Engineer: The target is a bacterial CBS domain-containing protein.

Target sequence: MQRTSDLLKNRTKQIWTIRPEASVFDALKLMAEKEIGALMVVDKKDKVVGIVTERDYARKIILKGKTSVKTPVKDIMTPVAKMYRVKPETLVEDCMVLMTGKHIRHLPVFDKSKFVGIISIGDVVKATISAKDSLIDHLSDYIGGKY

Starting minibinder sequence: SAEEMVLFFLEILLRGQGVSAEERRKYAEQARRFARMVAEGIRRGTVEEIAKSREAVDFMAEILGLSEEEARETVRAFARGAEPELKALQ

Structure prediction before any mutation:
Amino acid sequence: MQRTSDLLKNRTKQIWTIRPEASVFDALKLMAEKEIGALMVVDKKDKVVGIVTERDYARKIILKGKTSVKTPVKDIMTPVAKMYRVKPETLVEDCMVLMTGKHIRHLPVFDKSKFVGIISIGDVVKATISAKDSLIDHLSDYIGGKY
Amino acid sequence: SAEEMVLFFLEILLRGQGVSAEERRKYAEQARRFARMVAEGIRRGTVEEIAKSREAVDFMAEILGLSEEEARETVRAFARGAEPELKALQ
């Protein structure tokens, strides 16, 4: 029974953010540089105002004849009022249910009112596979008569 | 290069549409050819012709799981979107 907090422990605590007035292209460059698919959007007072993802670009910019260099992040982001979010104690399997049910690939994690990280569907899938591999190895040893 | 920049935006489109790393690797050569086709079309002012390419439409249909008509529309939209992106970076 892994929790969201377990996923956050297994990686850097660096939180990558971008300003709402920054260009979408700057957001894409940062995502590419850090090898992540989402950024938290934070205003000049360090208040979380939204989340922006590669999916937002794919759906709202490139196929719509707009340019990433001329579009501010705030125009395509999911605003904080519409974000789905989870807590550090939320079970990983509940995160998977939420992601698949709402068709989202990133979940911001809040410890009370404090933003503490983002988990991705890739994080959730990797953790789920690892847990099942351990179970499979144990069952394989039992079936193979190693006991 | 123009091909590399188009490929950058193409890869973001594919990731944004949920295409796995495995699938992107499987189609990597086709993706590069498509990016080259788009870059050349931008250079020549013939981006509207790219959606007439059977190869381009088949690539987009296969990697995104689209019907032929949806794939053609996506190819057209991507090529149109890529042109101003490249020009804005020039």
């Amino acid at each position: 029974m892994q929790r969201t907090s377990d996923l956050l422990k297994n990686r850097t605590k660096q939180i990558w953010t971008i300003r709402p007035e920054a260009s979408v292209f700057d957001a894409l460059k940062l995502m590419a540089e850090k090898e992540i698919g989402a950024l938290m959007v934070v205003d000049k007072k360090d208040k979380v105002v939204g989340i922006v993802t590669e999916r937002d670009y794919a759906r709202k910019i490139i196929l719509k004849g707009k340019t990433s260099v001329k579009t501010p992040v705030k125009d395509i982001m999911t605003p904080v009022a519409k974000m789905y979010r989870v807590k550090p104690e939320t079970l990983v399997e509940d995160c998977m249910v939420l992601m698949t049910g709402k068709h989202i690939r990133h979940l911001p994690v809040f410890d009370k009112s404090k933003f503490v990280g983002i988990i991705s569907i890739g994080d959730v899938v990797k953790a789920t596979i690892s847990a099942k591999d351990s179970l499979i190895d144990h069952l394989s040893d039992y079936i193979g008569g190693k006991y | 290069s123009a091909e590399e920049m188009v490929l950058f935006f193409l890869e973001i489109l594919l990731r944004g549409q949920g295409v796995s790393a495995e699938e992107r690797r499987k189609y990597a050569e086709q993706a590069r050819r498509f990016a080259r086709m788009v870059a050349e079309g931008i250079r020549r002012g013939t981006v509207e012709e790219i959606a007439k390419s059977r190869e381009a439409v088949d690539f987009m249909a296969e990697i995104l799981g689209l019907s032929e008509e949806e794939a053609r529309e996506t190819v057209r939209a991507f090529a149109r979107g890529a042109e101003p992106e490249l020009k804005a970076l020039q």

Analyst: Every structure and change in binding we discuss is predicted, not measured.

Engineer: The first step is Q17M, in the binder's first helix. Is that bad news for binding?

Analyst: No, good news: predicted binding rises. Binder Q17 only grazes target A58, L63 and R105, whereas methionine settles against A58 and makes a backbone hydrogen bond to R105. Binder R15 loses its own backbone bond to R105, so the gain probably comes from placing a nonpolar side chain against the alanine. This design becomes the template, the best so far, on which we build.

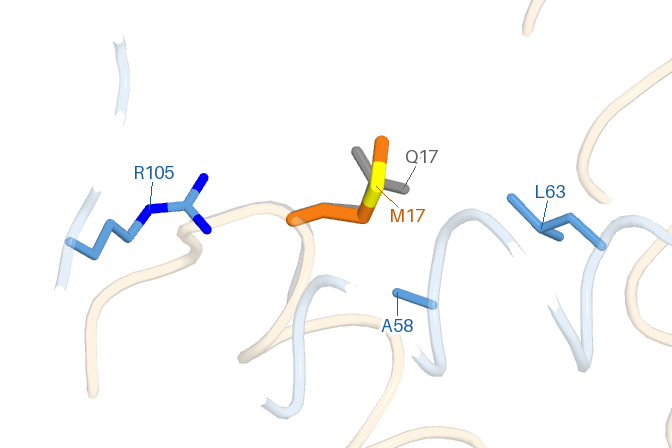
Q17M with target A58, L63 and R105, showing the old side chain in gray, the new one in orange and target residues in blue. Here and below, any dashes link polar atoms that lie close in one sampled model; the text counts only contacts that most of the models share.

Engineer: Assess whether F8L, in the same helix, damages binding.

Analyst: It does; modelled binding suffers badly. Binder F8 rests against target L28, while leucine loses that contact and only brushes target A32. Both side chains are hydrophobic, so the difference likely lies in the ring's reach and broad face. The template keeps F8.

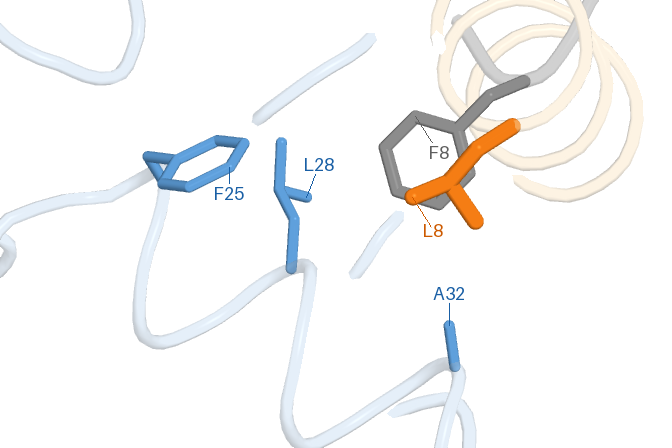
Binder substitution F8L with target F25, L28 and A32.

Engineer: True or false: G16W, also in helix 1, binds less tightly than the template.

Analyst: True, it is predicted to bind far less tightly. Binder G16 makes a backbone hydrogen bond to target R105. With tryptophan there, the binder cannot be placed reliably, so there are no new contacts to interpret. My inference is that the helix comes too close to the target here to accommodate a bulky side chain. Glycine stays.

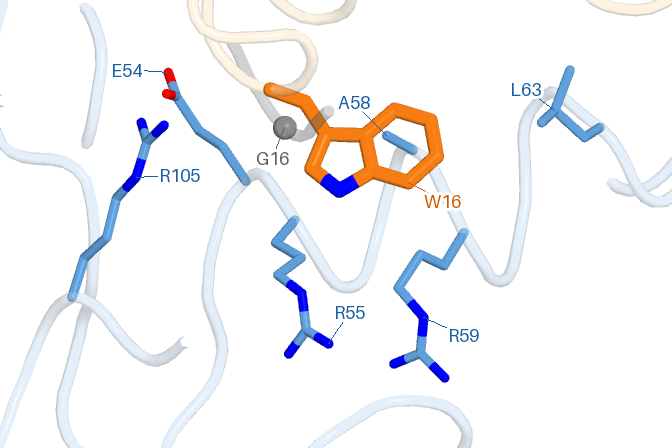
Binder substitution G16W with target E54, R55, A58, R59, L63 and R105.

Engineer: Is L13E, a turn earlier in that helix, bad news?

Analyst: Yes, predicted binding falls sharply. Binder L13 lies against target A58 and L63, both nonpolar. The glutamate variant has no trustworthy bound structure, but burying a charge on that surface would plausibly cost it its water without supplying a partner. We keep L13.

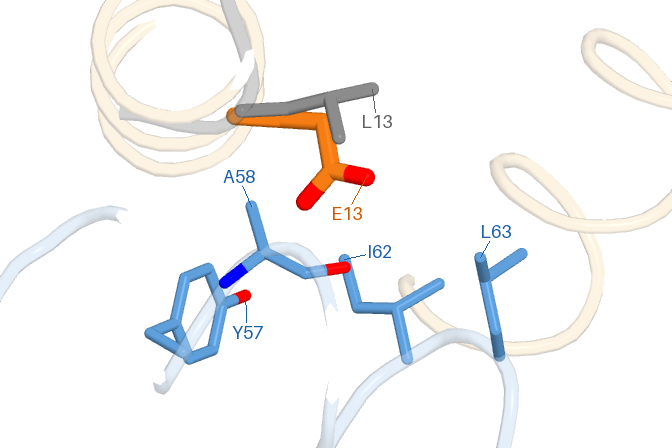
Binder substitution L13E with target Y57, A58, I62 and L63.

Engineer: Moving to the binder's fifth helix, assess whether A88Y harms binding.

Analyst: It does; computed binding weakens. Alanine and tyrosine both sit against target V69, so the contacts don't explain the loss. The larger ring finds no additional partner and may simply be harder to fit. The template retains A88.

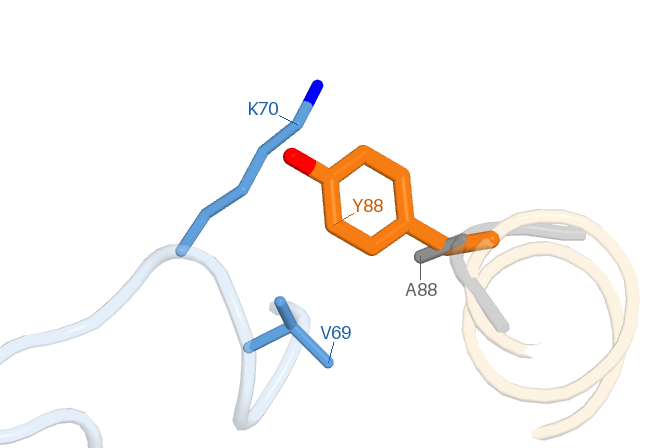
Binder substitution A88Y with target V69 and K70.

Engineer: True or false: R15H, back in helix 1, loosens the binder's hold.

Analyst: True, the predicted hold is looser. Binder R15 lies along target E54 and forms a salt bridge with it. Histidine still touches E54, but offers a hydrogen bond in place of the bridge. Being shorter and mostly uncharged, it is probably a poorer partner for that carboxylate. R15 remains.

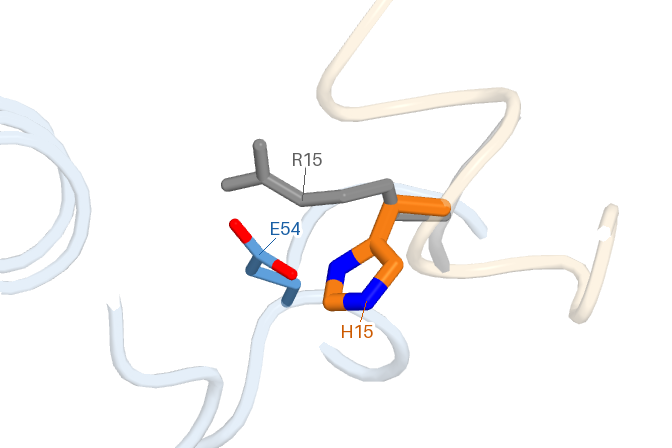
Binder substitution R15H with target E54.

Engineer: Does F9L, in the same helix, spell trouble for binding?

Analyst: Yes, binding is expected to suffer. Binder F9 nestles against target F25 and Y57, while leucine leaves F25 and hardly reaches Y57. That suggests a ring fills the space beside these aromatic residues better than a smaller, branched side chain. The template keeps F9.

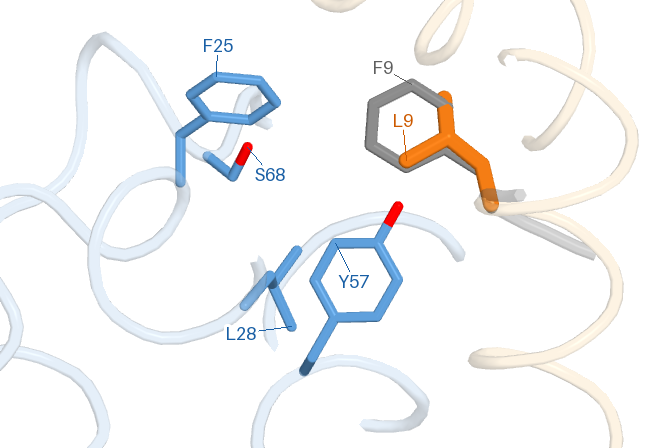
Binder substitution F9L with target F25, L28, Y57 and S68.

Engineer: Assess whether I12R, also in helix 1, damages binding.

Analyst: It doesn't; predicted binding improves. Binder I12 contacts target L28, E54 and Y57. Arginine preserves the packing with L28 and Y57 and forms a salt bridge with E54. It seems to suit this mixed surface, with its hydrocarbon stem serving the hydrophobic residues and its positive tip meeting the acid. The template now carries both Q17M and I12R.

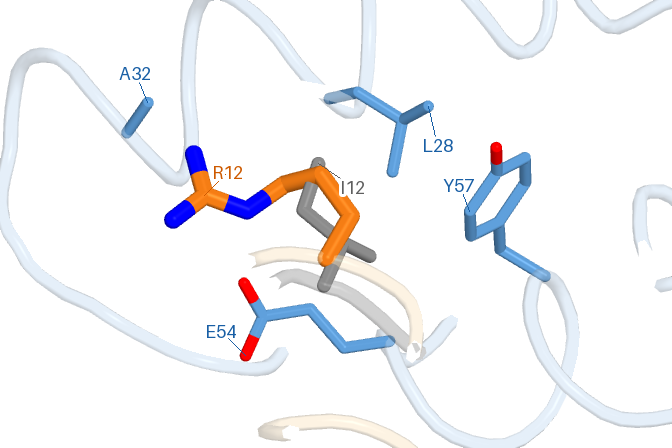
Binder substitution I12R with target L28, A32, E54 and Y57.

Engineer: True or false: R43E, in helix 2, binds less tightly than this new template.

Analyst: False; modelled binding is roughly equal. Neither residue makes a lasting contact with the target, which is presumably why reversing the charge matters so little. The substitution is not carried forward.

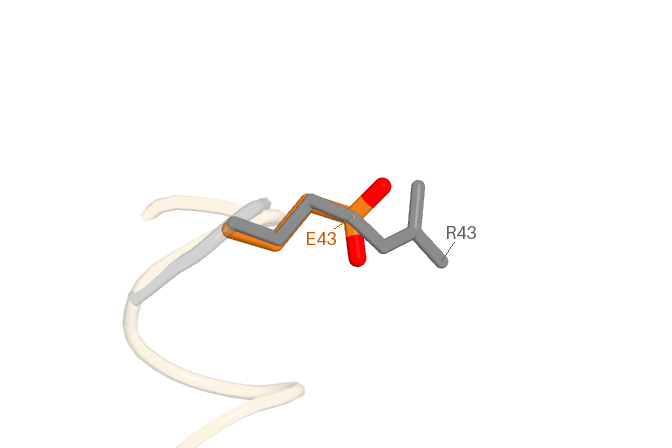
Binder substitution R43E, with no target residue near enough to draw.

Engineer: Is I50L, in helix 3, bad news for binding?

Analyst: No, the prediction is neutral news. Binder position 50 has no consistent target partner before or after, and the swap only moves the branch in a hydrophobic side chain. The template keeps I50.

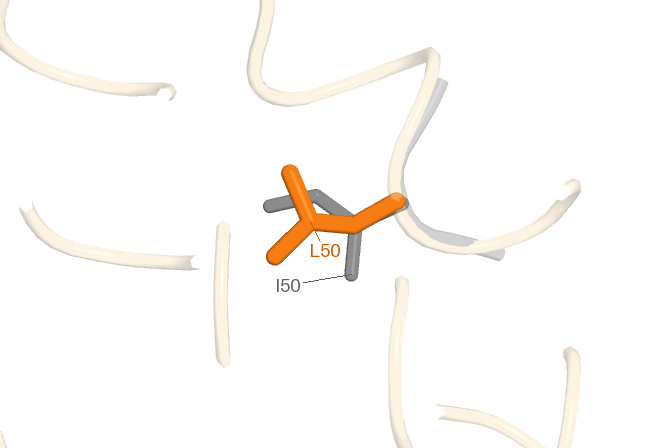
Binder substitution I50L, with no target residue close enough to show.

Engineer: The next step is M17D, in helix 1. Assess whether it hurts binding.

Analyst: It does; predicted binding drops steeply. In the template, binder M17 leans on target A58, while the aspartate variant yields no dependable binding arrangement. Methionine fares better here than glutamine, and aspartate far worse than methionine, which suggests the site prefers a nonpolar chain to a short, charged one. M17 stays.

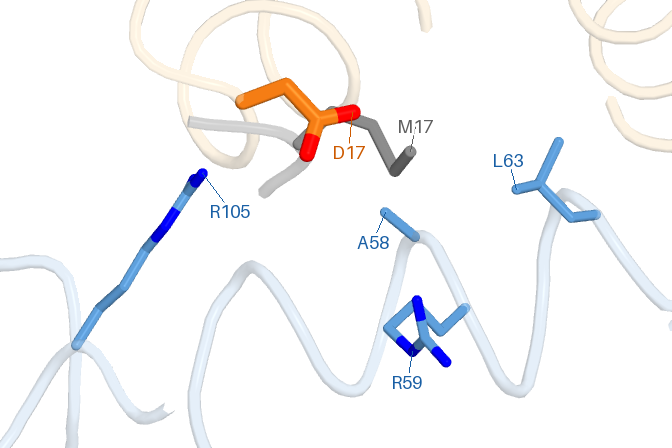
Binder substitution M17D with target A58, R59, L63 and R105.

Engineer: True or false: A82L, in helix 5, binds less tightly than the template.

Analyst: False; computed binding is about the same. Binder A82 skims target I62, and leucine makes fuller contact with it. Binder R12 also picks up target A32. The contacts don't reveal why this extra packing brings no clear benefit, but they do show that touching more of the target is no guarantee of one. We keep A82.

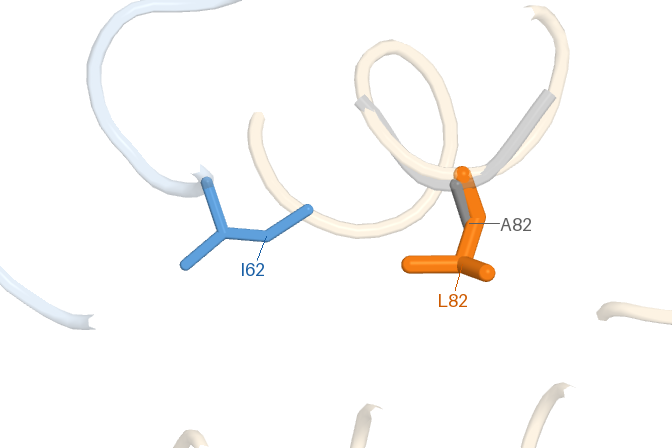
Binder substitution A82L with target I62.

Engineer: Straight answer: is E85T, in that same helix, bad news?

Analyst: Yes, predicted binding suffers greatly. Binder E85 fits against target T67 and S68, hydrogen bonding to S68 and to the backbone of S68 and V69. Threonine loses those bonds and scarcely meets these residues, and binder L13 also loses target L63. Glutamate's length and charge likely suit this spot, where a target loop enters a helix and backbone amides tend to need acceptors. E85 remains.

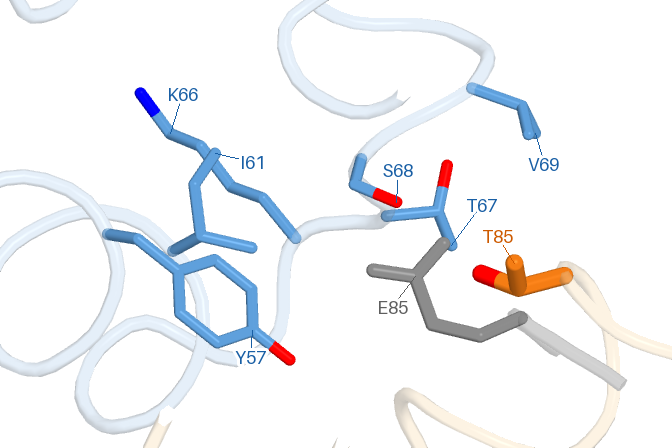
Binder substitution E85T with target Y57, I61, K66, T67, S68 and V69.

Engineer: Assess whether F8W, in helix 1, damages binding.

Analyst: It doesn't; modelled binding is stable. In the current template, binder F8 lies against target F25, L28, K29 and A32, and tryptophan keeps all but A32. Set beside the leucine result, this suggests that either aromatic side chain can cover the patch. With no clear gain, the template keeps F8.

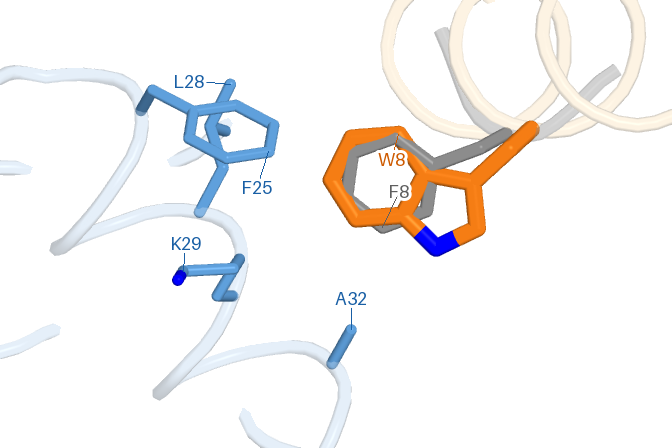
Binder substitution F8W with target F25, L28, K29 and A32.

Engineer: True or false: G16I, farther along that helix, weakens binding.

Analyst: True, predicted binding is much weaker. Isoleucine retains glycine's backbone hydrogen bond to target R105 and adds packing against target E54 and A58. However, binder R12 loses target L28 and Y57 while gaining A32, and binder L13 loses target A58. The added bulk appears to displace its neighbours, which would fit the tryptophan result too. G16 stays.

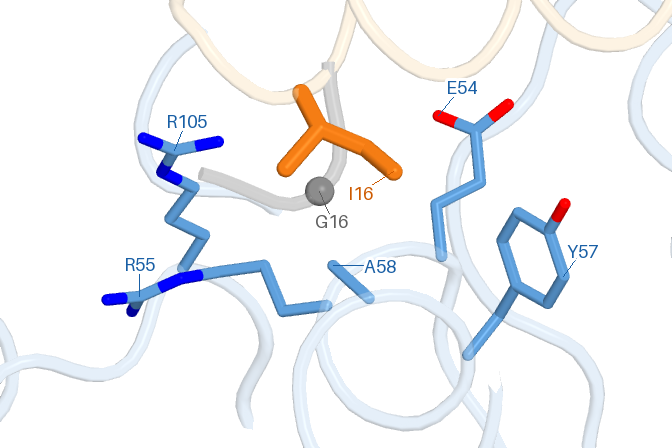
Binder substitution G16I with target E54, R55, Y57, A58 and R105.

Engineer: Is R12K, also in helix 1, bad news for binding?

Analyst: No, expected binding hardly changes. Like arginine, lysine rests on target L28 and Y57 and forms a salt bridge with target E54, and it also packs against E54. What seems to matter is a long stem ending in a positive charge, which both provide. The template retains R12.

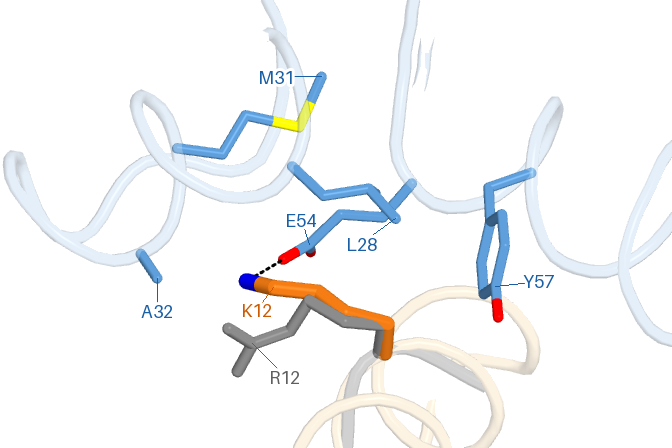
Binder substitution R12K with target L28, M31, A32, E54 and Y57.

Engineer: Assess whether F8I, in the same helix, harms binding.

Analyst: It does; predicted binding suffers severely. Where binder F8 covers target F25, L28, K29 and A32, isoleucine holds no stable contact at all. As with leucine, hydrophobicity alone seems insufficient without the reach of a ring. We keep F8.

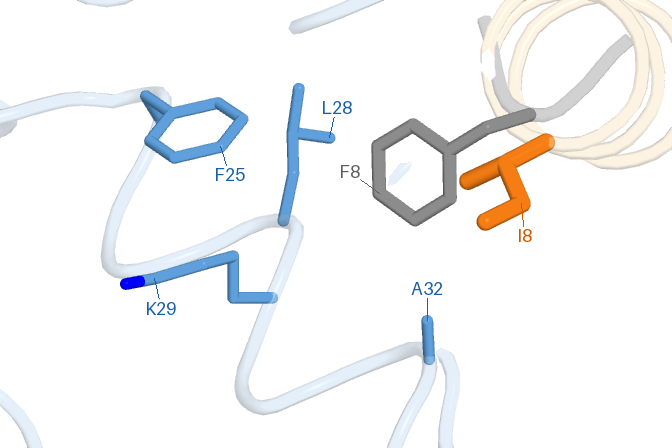
Binder substitution F8I with target F25, L28, K29 and A32.

Engineer: Which design is best overall?

Analyst: The one carrying Q17M and I12R. It is predicted to bind far better than the starting design, and its interface is modelled with confidence.

Its sequence is: SAEEMVLFFLERLLRGMGVSAEERRKYAEQARRFARMVAEGIRRGTVEEIAKSREAVDFMAEILGLSEEEARETVRAFARGAEPELKALQ

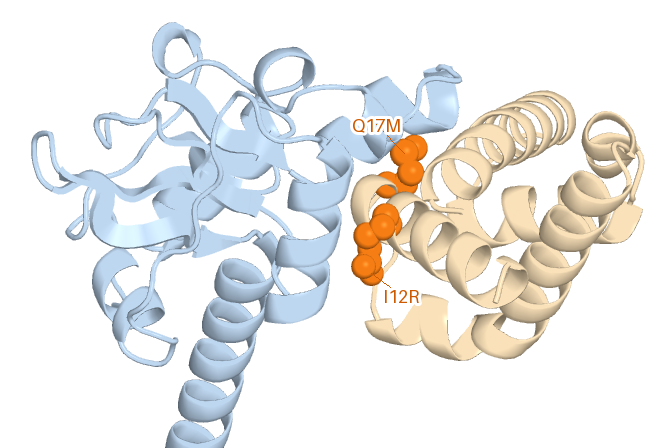
The whole final complex, with the target in pale blue, the binder in pale orange and the side chains changed by I12R and Q17M as orange spheres.

Engineer: So what does this target want from a binder?

Analyst: The predictions favor an interface carried by binder helices 1 and 5. In helix 1, they favor aromatic rings at positions 8 and 9, facing the patch around target F25 and L28, with phenylalanine or tryptophan serving at 8. Target E54 is best met by long, positive side chains: arginine or lysine at binder position 12, and arginine at 15. Nonpolar binder L13 and M17 suit the surface around target A58, while binder G16 appears to allow a close approach beside target R105.

In helix 5, they favor glutamate at 85 for its hydrogen bonds to target S68 and V69, and alanine over tyrosine at 88. Binder A77, F78, P84 and L89 add packing, though no substitution tests them.

The changes to avoid, on these predictions, are trading the rings at binder positions 8 and 9 for smaller aliphatic side chains, putting acids at 13 or 17, adding bulk at 16, and replacing R15 or E85 with shorter, neutral residues. The substitutions away from the interface, at 43 and 50, and the extra packing at 82 leave predicted binding about where it is.